The target is an ABM domain-containing protein.

Target sequence: MFAVVYRWRVRPGKEQLLVDGWHRVTVAIHQECGSYGSRLHKADDGTWVAYARWPDRETREKCGTPDPEGEAMMREAIAEYFPETRLTLVDDLLAEPETD

Starting nanobody, numbered sequentially along the chain: QVQLVESGGGSVQAGGSLRLSCAASGSILDFSVVGWFRQAPGKEREGVAALRVGSGKAYYADSVKGRFTVSLDNAKNTVYLQMNSLKPEDTALYYCAANYWPFSRVLEEDAYFYWGQGTQVTVSA

In silico complex, binder last:
Amino acid sequence: MFAVVYRWRVRPGKEQLLVDGWHRVTVAIHQECGSYGSRLHKADDGTWVAYARWPDRETREKCGTPDPEGEAMMREAIAEYFPETRLTLVDDLLAEPETD
Amino acid sequence: QVQLVESGGGSVQAGGSLRLSCAASGSILDFSVVGWFRQAPGKEREGVAALRVGSGKAYYADSVKGRFTVSLDNAKNTVYLQMNSLKPEDTALYYCAANYWPFSRVLEEDAYFYWGQGTQVTVSA
């Protein structure tokens, strides 16, 4: 399994626009390109961080631009892009939250 | 902030060749996409060539296919645009652009957050 971490700063007042654009793009990437989805986070330092999963690098590299409008929404919201971090899964010890 | 600097522009007669270079203040390999754009006087800026850094896949505008080649030299931290069989219509200010997001249309200028200042290419008849 292959994963990518994205990091951005968001323009003040555009936080909901980022969320909406990210939602559209992530759904389209999953449906059209076969990604395993993503989680979007707001970090304590004010940056925004997303963790995305893929079956492999080649599958991600073949993905074109499945939602140009969602991408445009993200672009309007983002003040600064940072280099992505590409990750290979080594050990997975995540647990599901308990439900009582 | 990342900075991009183009070089290699100049004047050449039709049929000639030029190679443009784009250097980055950080590692060029950290980008997801790098593109070359041009703006002729009185025209809108248009995408010319682009490279997806991870795969090495190149994209070209129809007007330059077969004449222009985009490439990356990792050892020199530089992206090149080799321009062969130049025509007067290729006269323009040429810009290097880059971004850390790979899911945009790579020949659209909206795909790119970082831009250079441009280098002039002049092709005389």

All structures here, and all verdicts on whether a swap helps, harms or preserves binding, are computed rather than measured.

The S104E variant of the nanobody, modelled in complex with the target, is seemingly a far weaker binder. In CDR3, S104 packs against and hydrogen-bonds to target E71, while its backbone bonds to target T65. The variant has no reliable pose, plausibly because it brings a longer, negative side chain up to E71. The starting design remains the template, the best design so far and the base for the next swap.

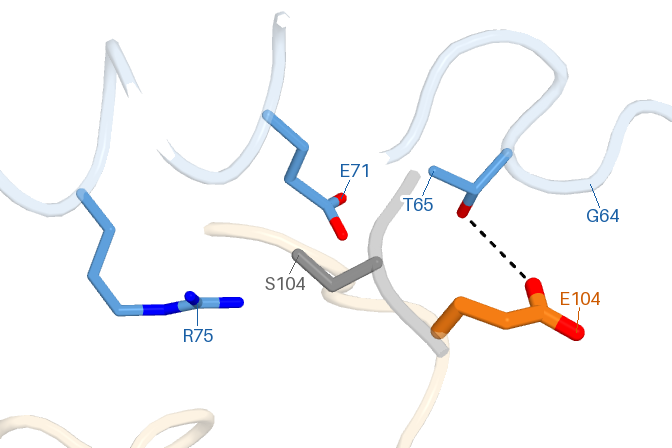
Binder swap S104E beside target G64, T65, E71 and R75, with the old side chain gray, the new one orange and target residues blue. The close-ups each come from a single predicted structure, whose polar contacts are dashed; only those that persist from model to model count as bonds in the text.

R52K in the binder is expected to leave affinity for the target about intact. R52, in CDR2, only grazes target C63, G64 and T65. Lysine still brushes the first two, while binder R105 stops packing on T65. Either positive side chain seems to serve at this loose contact, and the template keeps arginine.

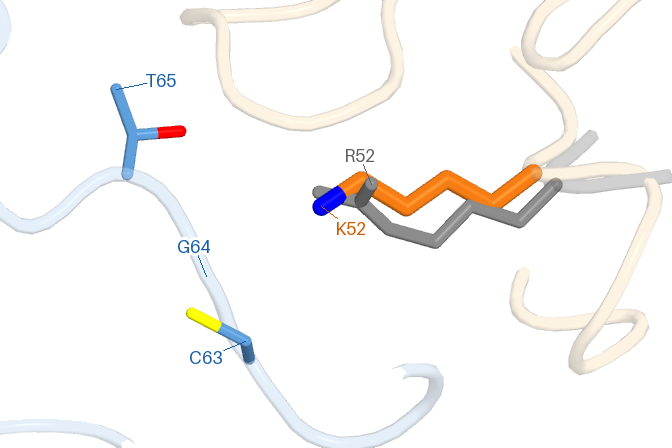
Binder swap R52K beside target C63, G64 and T65.

Engineered into the template together, D30S, Y100H and A111I loosen predicted binding sharply. Binder Y100, in CDR3, lies against target Y81, F82 and P83, whereas D30 in CDR1 and A111 in CDR3 merely skim target P83 and R75, respectively. No dependable complex emerges. Histidine may cover that hydrophobic stretch less well, but the blame cannot be assigned to one swap. All are dropped.

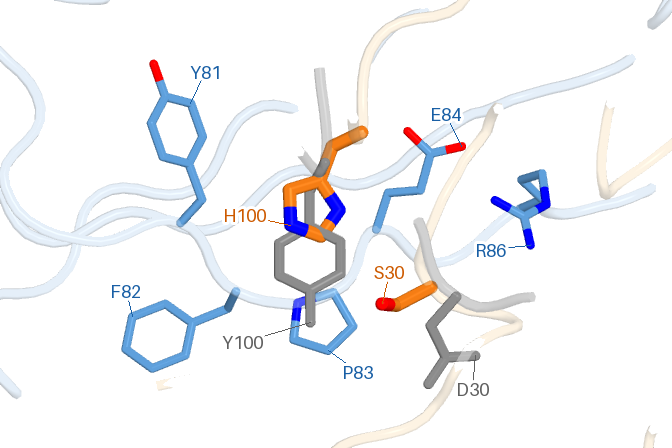
Binder swaps Y100H and D30S with target Y81, F82, P83, E84 and R86.

Swap in S32T and the nanobody ends up a much weaker binder in the prediction. S32, in CDR1, makes only glancing contact with target E84. Threonine keeps the hydroxyl and adds a methyl group, yet the design cannot be placed with confidence. The contacts do not explain so large a loss. Serine stays.

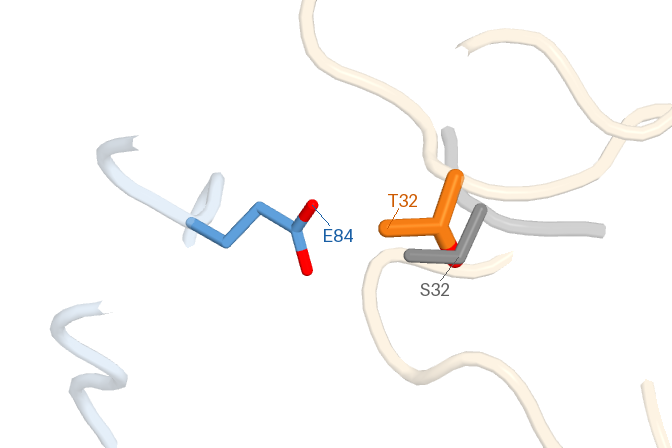
Binder swap S32T next to target E84.

S104G is predicted to be strongly unfavorable for binding. Glycine removes the side chain that bonds to target E71 and may loosen the CDR3 backbone that meets target T65. No convincing pose remains. With both a larger and a smaller residue faring badly, serine's size and hydroxyl appear to suit this site, and it is kept.

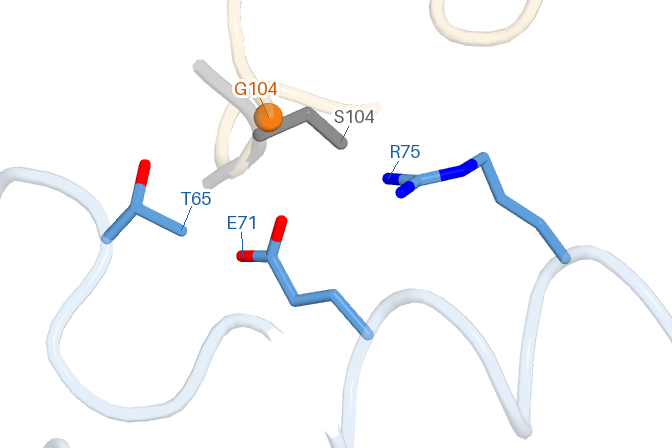
Binder swap S104G near target T65, E71 and R75.

The P102V variant, modelled with the target, appears to be a far weaker binder. P102, in CDR3, lightly touches target R60, G64 and E84, and the valine design has no settled pose. With so little contact to lose, the cost may lie in loop shape, which a beta-branched residue could disturb. The template is unchanged.

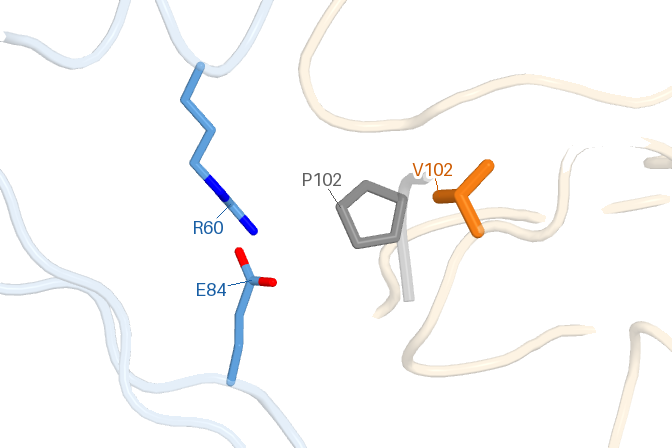
Binder swap P102V with target R60 and E84.

N99G in the binder is expected to lower affinity greatly. N99, in CDR3, rests against target Y81. Glycine offers no side chain for that ring and adds flexibility, either of which could explain why the design finds no reliable placement. Asparagine stays.

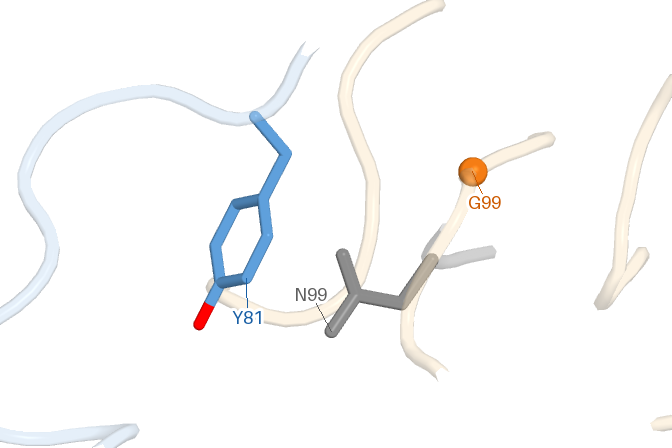
Binder swap N99G beside target Y81.

Built into the template, D30L, R52D and N99F severely loosen modelled binding. In the template, D30 grazes target P83, R52 skims the target's C63–T65 loop, and N99 packs against target Y81. The variant's pose is uncertain. Charge reversal in CDR2 and added bulk in CDR3 are both suspects, but no swap is isolated and none is kept.

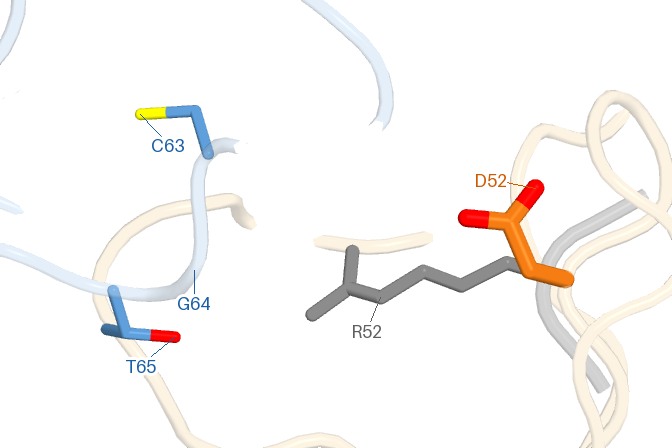
Binder swap R52D near target C63, G64 and T65, with the variant laid onto the template's pose.

Swap in S32D, N99F and F103N and the predicted result is a much weaker binder. F103, in CDR3, packs against target I29, W54 and C63, with a backbone bond to target T65. Asparagine would give up that aromatic surface, D32 could repel target E84, and F99 could crowd target Y81. Without a trustworthy pose these remain guesses, and the template stands.

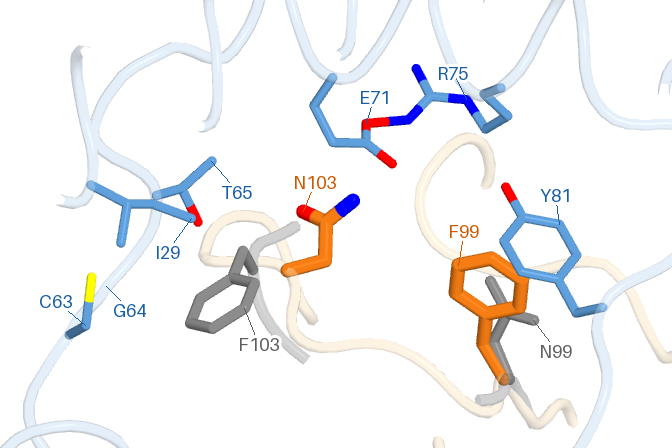
Binder swaps F103N and N99F, overlaid on the template's pose, with target I29, C63, G64, T65, E71, R75 and Y81.

P102Y is predicted to be strongly favorable for binding. Where proline hardly reached the target, tyrosine packs against target R60 and E61 and hydrogen-bonds to the E61 backbone. Its long ring and polar tip probably supply a reach that both proline and valine lack.

Nearby, binder R52 gains packing on target G64 and a hydrogen bond to target T65, and binder R105 settles against target E71. In exchange, binder S104 loses its packing and hydrogen bond with E71, and binder W101 leaves target V25. This design becomes the template.

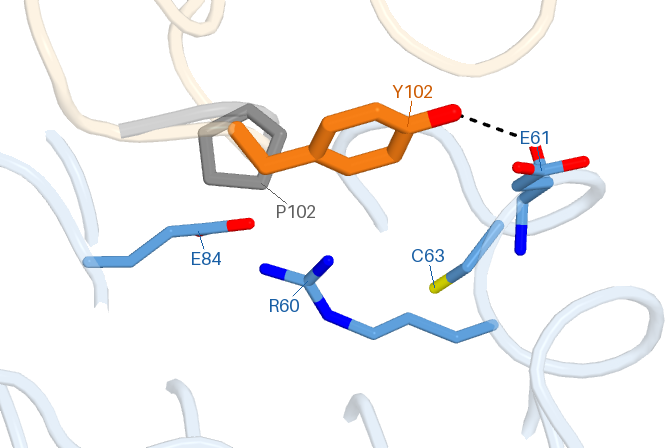
Binder swap P102Y with target R60, E61, C63 and E84.

The variant carrying N99H and A111V, modelled on the target, looks like a far weaker binder. Within CDR3, N99 leans on target Y81 and A111 just brushes target E71 and R75. Both swaps add bulk, and either could be why no dependable pose is found. Neither is carried forward.

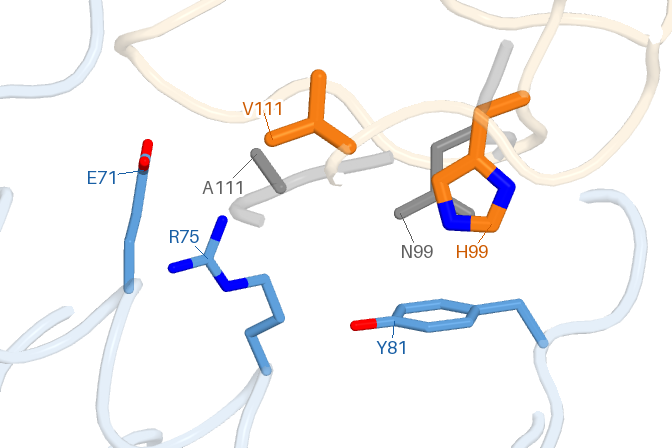
Binder swaps N99H and A111V with target E71, R75 and Y81.

D110E in the binder is expected to lower affinity. This CDR3 position keeps its backbone hydrogen bond to target R75, and the longer glutamate adds packing there. However, binder R105 loses its salt bridge with target E71 and its packing on target E71 and A72, gaining only target T65. The neighbor's losses seem to outweigh the local gain, and the template keeps D110.

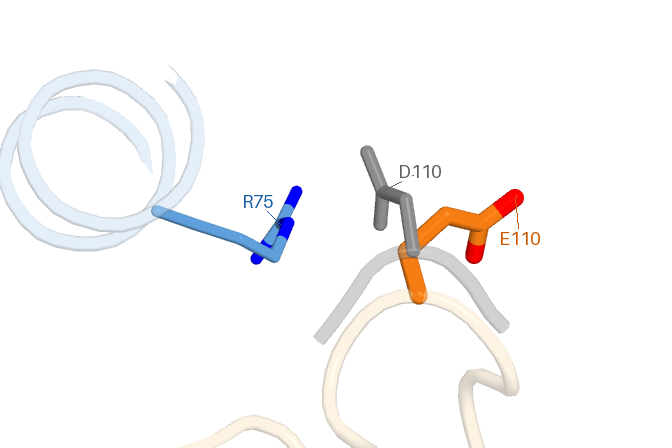
Binder swap D110E beside target R75.

Engineered into the template, Y112V and Y114T greatly loosen computed binding. At the end of CDR3, Y112 only skims target R75, while Y114 hydrogen-bonds to the backbone of target Y81. The design has no reliable pose and is set aside. Threonine may be too short for that bond, and either ring may also support the loop.

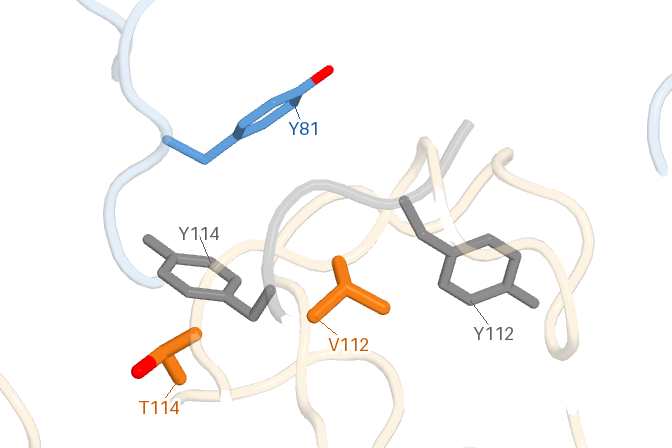
Binder swaps Y114T and Y112V near target Y81.

Swap in A111V alone and the nanobody again ends up a far weaker predicted binder. Alanine has only faint contact with target E71 and R75, so lost contacts do not explain the absence of a credible pose. Valine is enough to damage this template without N99H, which leaves the effect of that histidine unknown. Alanine stays.

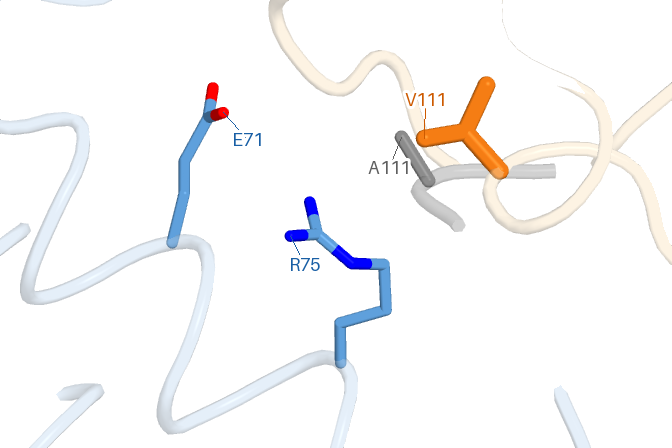
Binder swap A111V with target E71 and R75.

Y112H is computed to be highly unfavorable for binding. Tyrosine scarcely meets target R75, whereas histidine bonds to the backbone of target I78 and packs against target Y81. Binder W101 and Y102 also gain hydrogen bonds, to target E71 and the target R60 backbone respectively. But binder R52 loses its hold on target G64 and T65, binder N99 leaves Y81, and binder R105 nears the like charge of target R75. These costs apparently exceed the gains, and the swap is dropped.

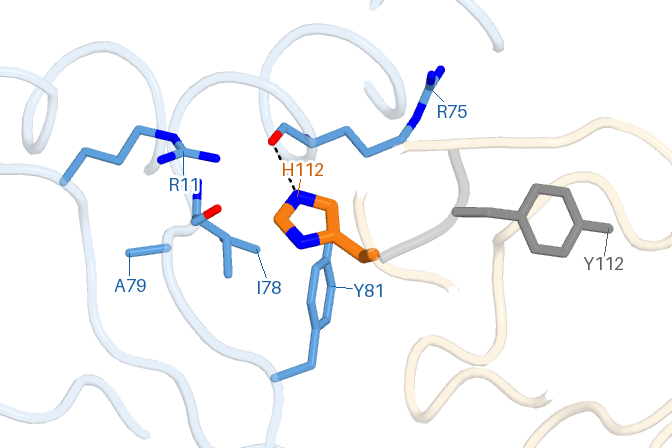
Binder swap Y112H among target R11, R75, I78, A79 and Y81.

The variant with G54A, W101M and D110E, modelled in complex with the target, is seemingly a stronger binder. In CDR3, M101 keeps tryptophan's packing on target Y6, W8, M74 and Y81 but not on E71, so a flexible nonpolar chain appears to fit this hydrophobic patch. E110 trades a backbone bond to target R75 for packing, and CDR2 position 54 moves its light touch from target E61 to R86.

The pose shifts as well. Binder S32 now hydrogen-bonds to target E84, binder R52 leaves target G64 and T65 to pack on target E61 and bond to its backbone, and binder Y102 stops packing on target R60. No single swap can take the credit, and D110E alone was unfavorable. All three enter the template.

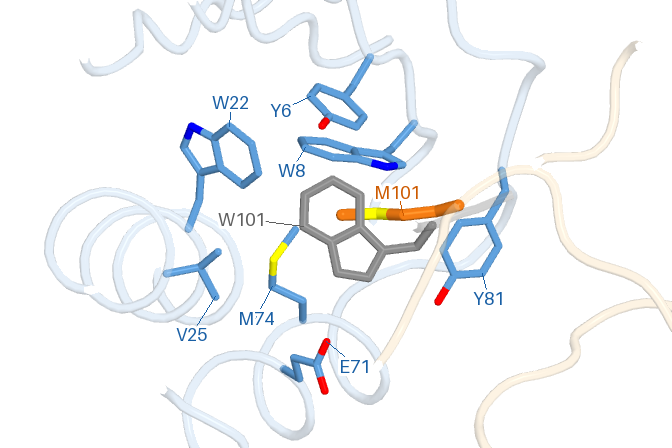
Binder swap W101M among target Y6, W8, W22, V25, E71, M74 and Y81.

S55A and A111V together are expected to raise affinity. In CDR2, A55 gives up serine's hydrogen bond to target E61 but still packs there. V111 grazes target R75, where alanine had no consistent contact. Binder R52 gains a bond to the backbone of target C63 while losing its packing and salt bridge with E61, and binder E110 stops packing on R75.

These contacts do not clearly explain the gain. The previously harmful valine may be accommodated by the shifted pose or offset by S55A. Both swaps join the template.

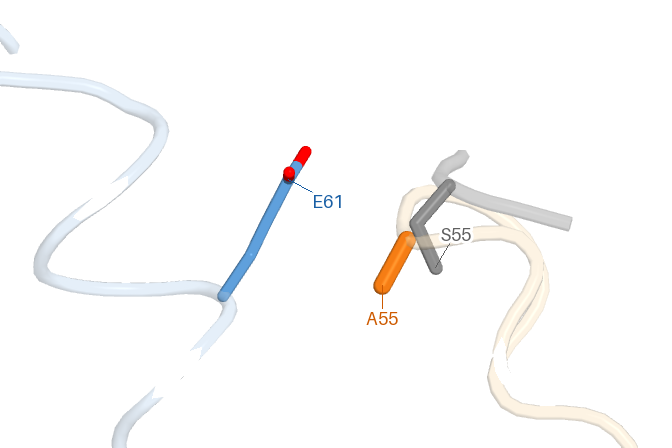
Binder swap S55A beside target E61.

Introduced into the template, A54E and R105G roughly preserve predicted binding. A54 only brushes target E61 and R86. E54 packs against target R57 and R86 and forms salt bridges with them and target R60, but also lies near the negative target E61 and E84. Meanwhile, G105 in CDR3 loses arginine's packing on target P68. Gains and costs may cancel, and the template is unchanged.

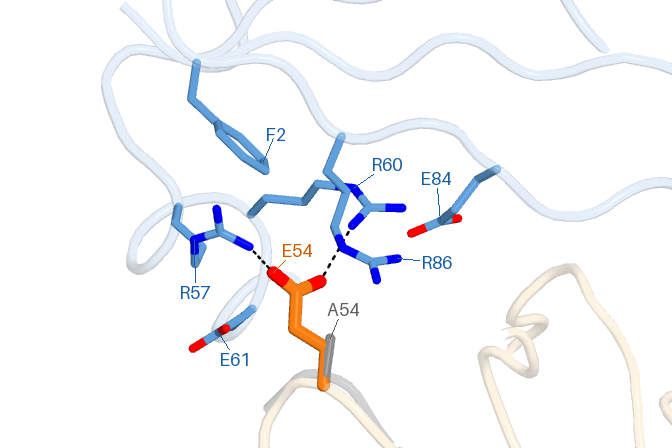
Binder swap A54E among target F2, R57, R60, E61, E84 and R86.

Swap in S104H and the nanobody ends up a weaker binder in the model. Histidine retains serine's packing on target T65 and its hydrogen bonds to target E71. It adds packing on target G64 and E71 and bonds to the backbone of target C63 and G64, while binder R52 loses its own bond to C63. The larger ring may be competing with R52 for this loop. Serine stays.

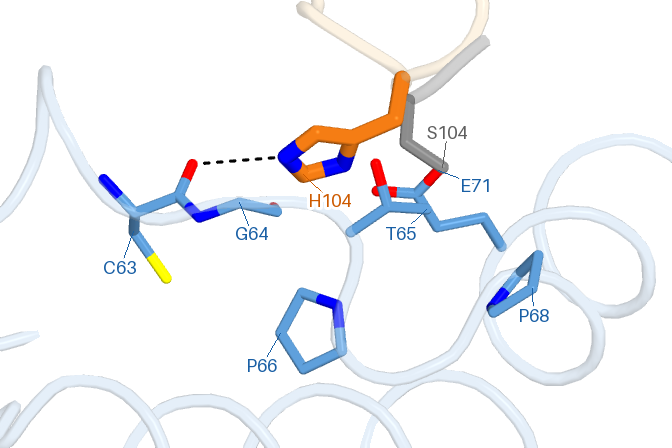
Binder swap S104H with target C63, G64, T65, P66, P68 and E71.

The best design overall carries G54A, S55A, W101M, P102Y, D110E and A111V. It is predicted to bind far better than the start, with a confidently modelled interface.

Final sequence: QVQLVESGGGSVQAGGSLRLSCAASGSILDFSVVGWFRQAPGKEREGVAALRVAAGKAYYADSVKGRFTVSLDNAKNTVYLQMNSLKPEDTALYYCAANYMYFSRVLEEEVYFYWGQGTQVTVSA

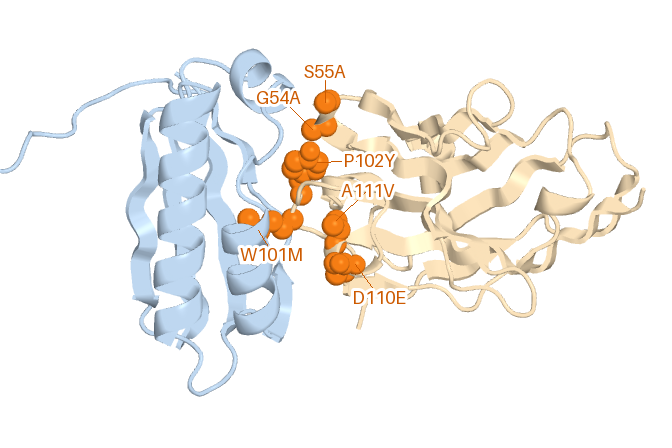
The final complex, with the target pale blue, the binder pale orange and side chains that differ from the start as orange spheres.

Against this target, the predictions favor a CDR3 that covers the hydrophobic surface around target Y81, which binder N99, Y100, M101, F103 and F113 all touch. That means asparagine at 99, an aromatic ring at 100 reaching target F82 and P83, and a sizeable nonpolar side chain at 101 for target Y6, W8 and M74. Binder F103 ends up against target E71 and R75 as well, and the backbone of binder E110 bonds to R75. Position 104 favors small, polar serine between target T65 and E71. Tyrosine at 102 gives the only gain traced to a single swap, although it is not among the main contacts of the final pose.

Around that core, the models favor serine at binder position 32 for target E84, a long positive side chain at 52 for the backbone of target E61 and C63, and a small residue at 55 against E61. They disfavor glycine at 99 or 104, glutamate or histidine at 104, threonine at 32, valine at 102, histidine at 112, and shrinking Y112 and Y114 together. D110E and A111V hurt alone and appear in improved designs only alongside other swaps. Extra contacts at one position tend to bring no predicted benefit when its neighbors lose theirs.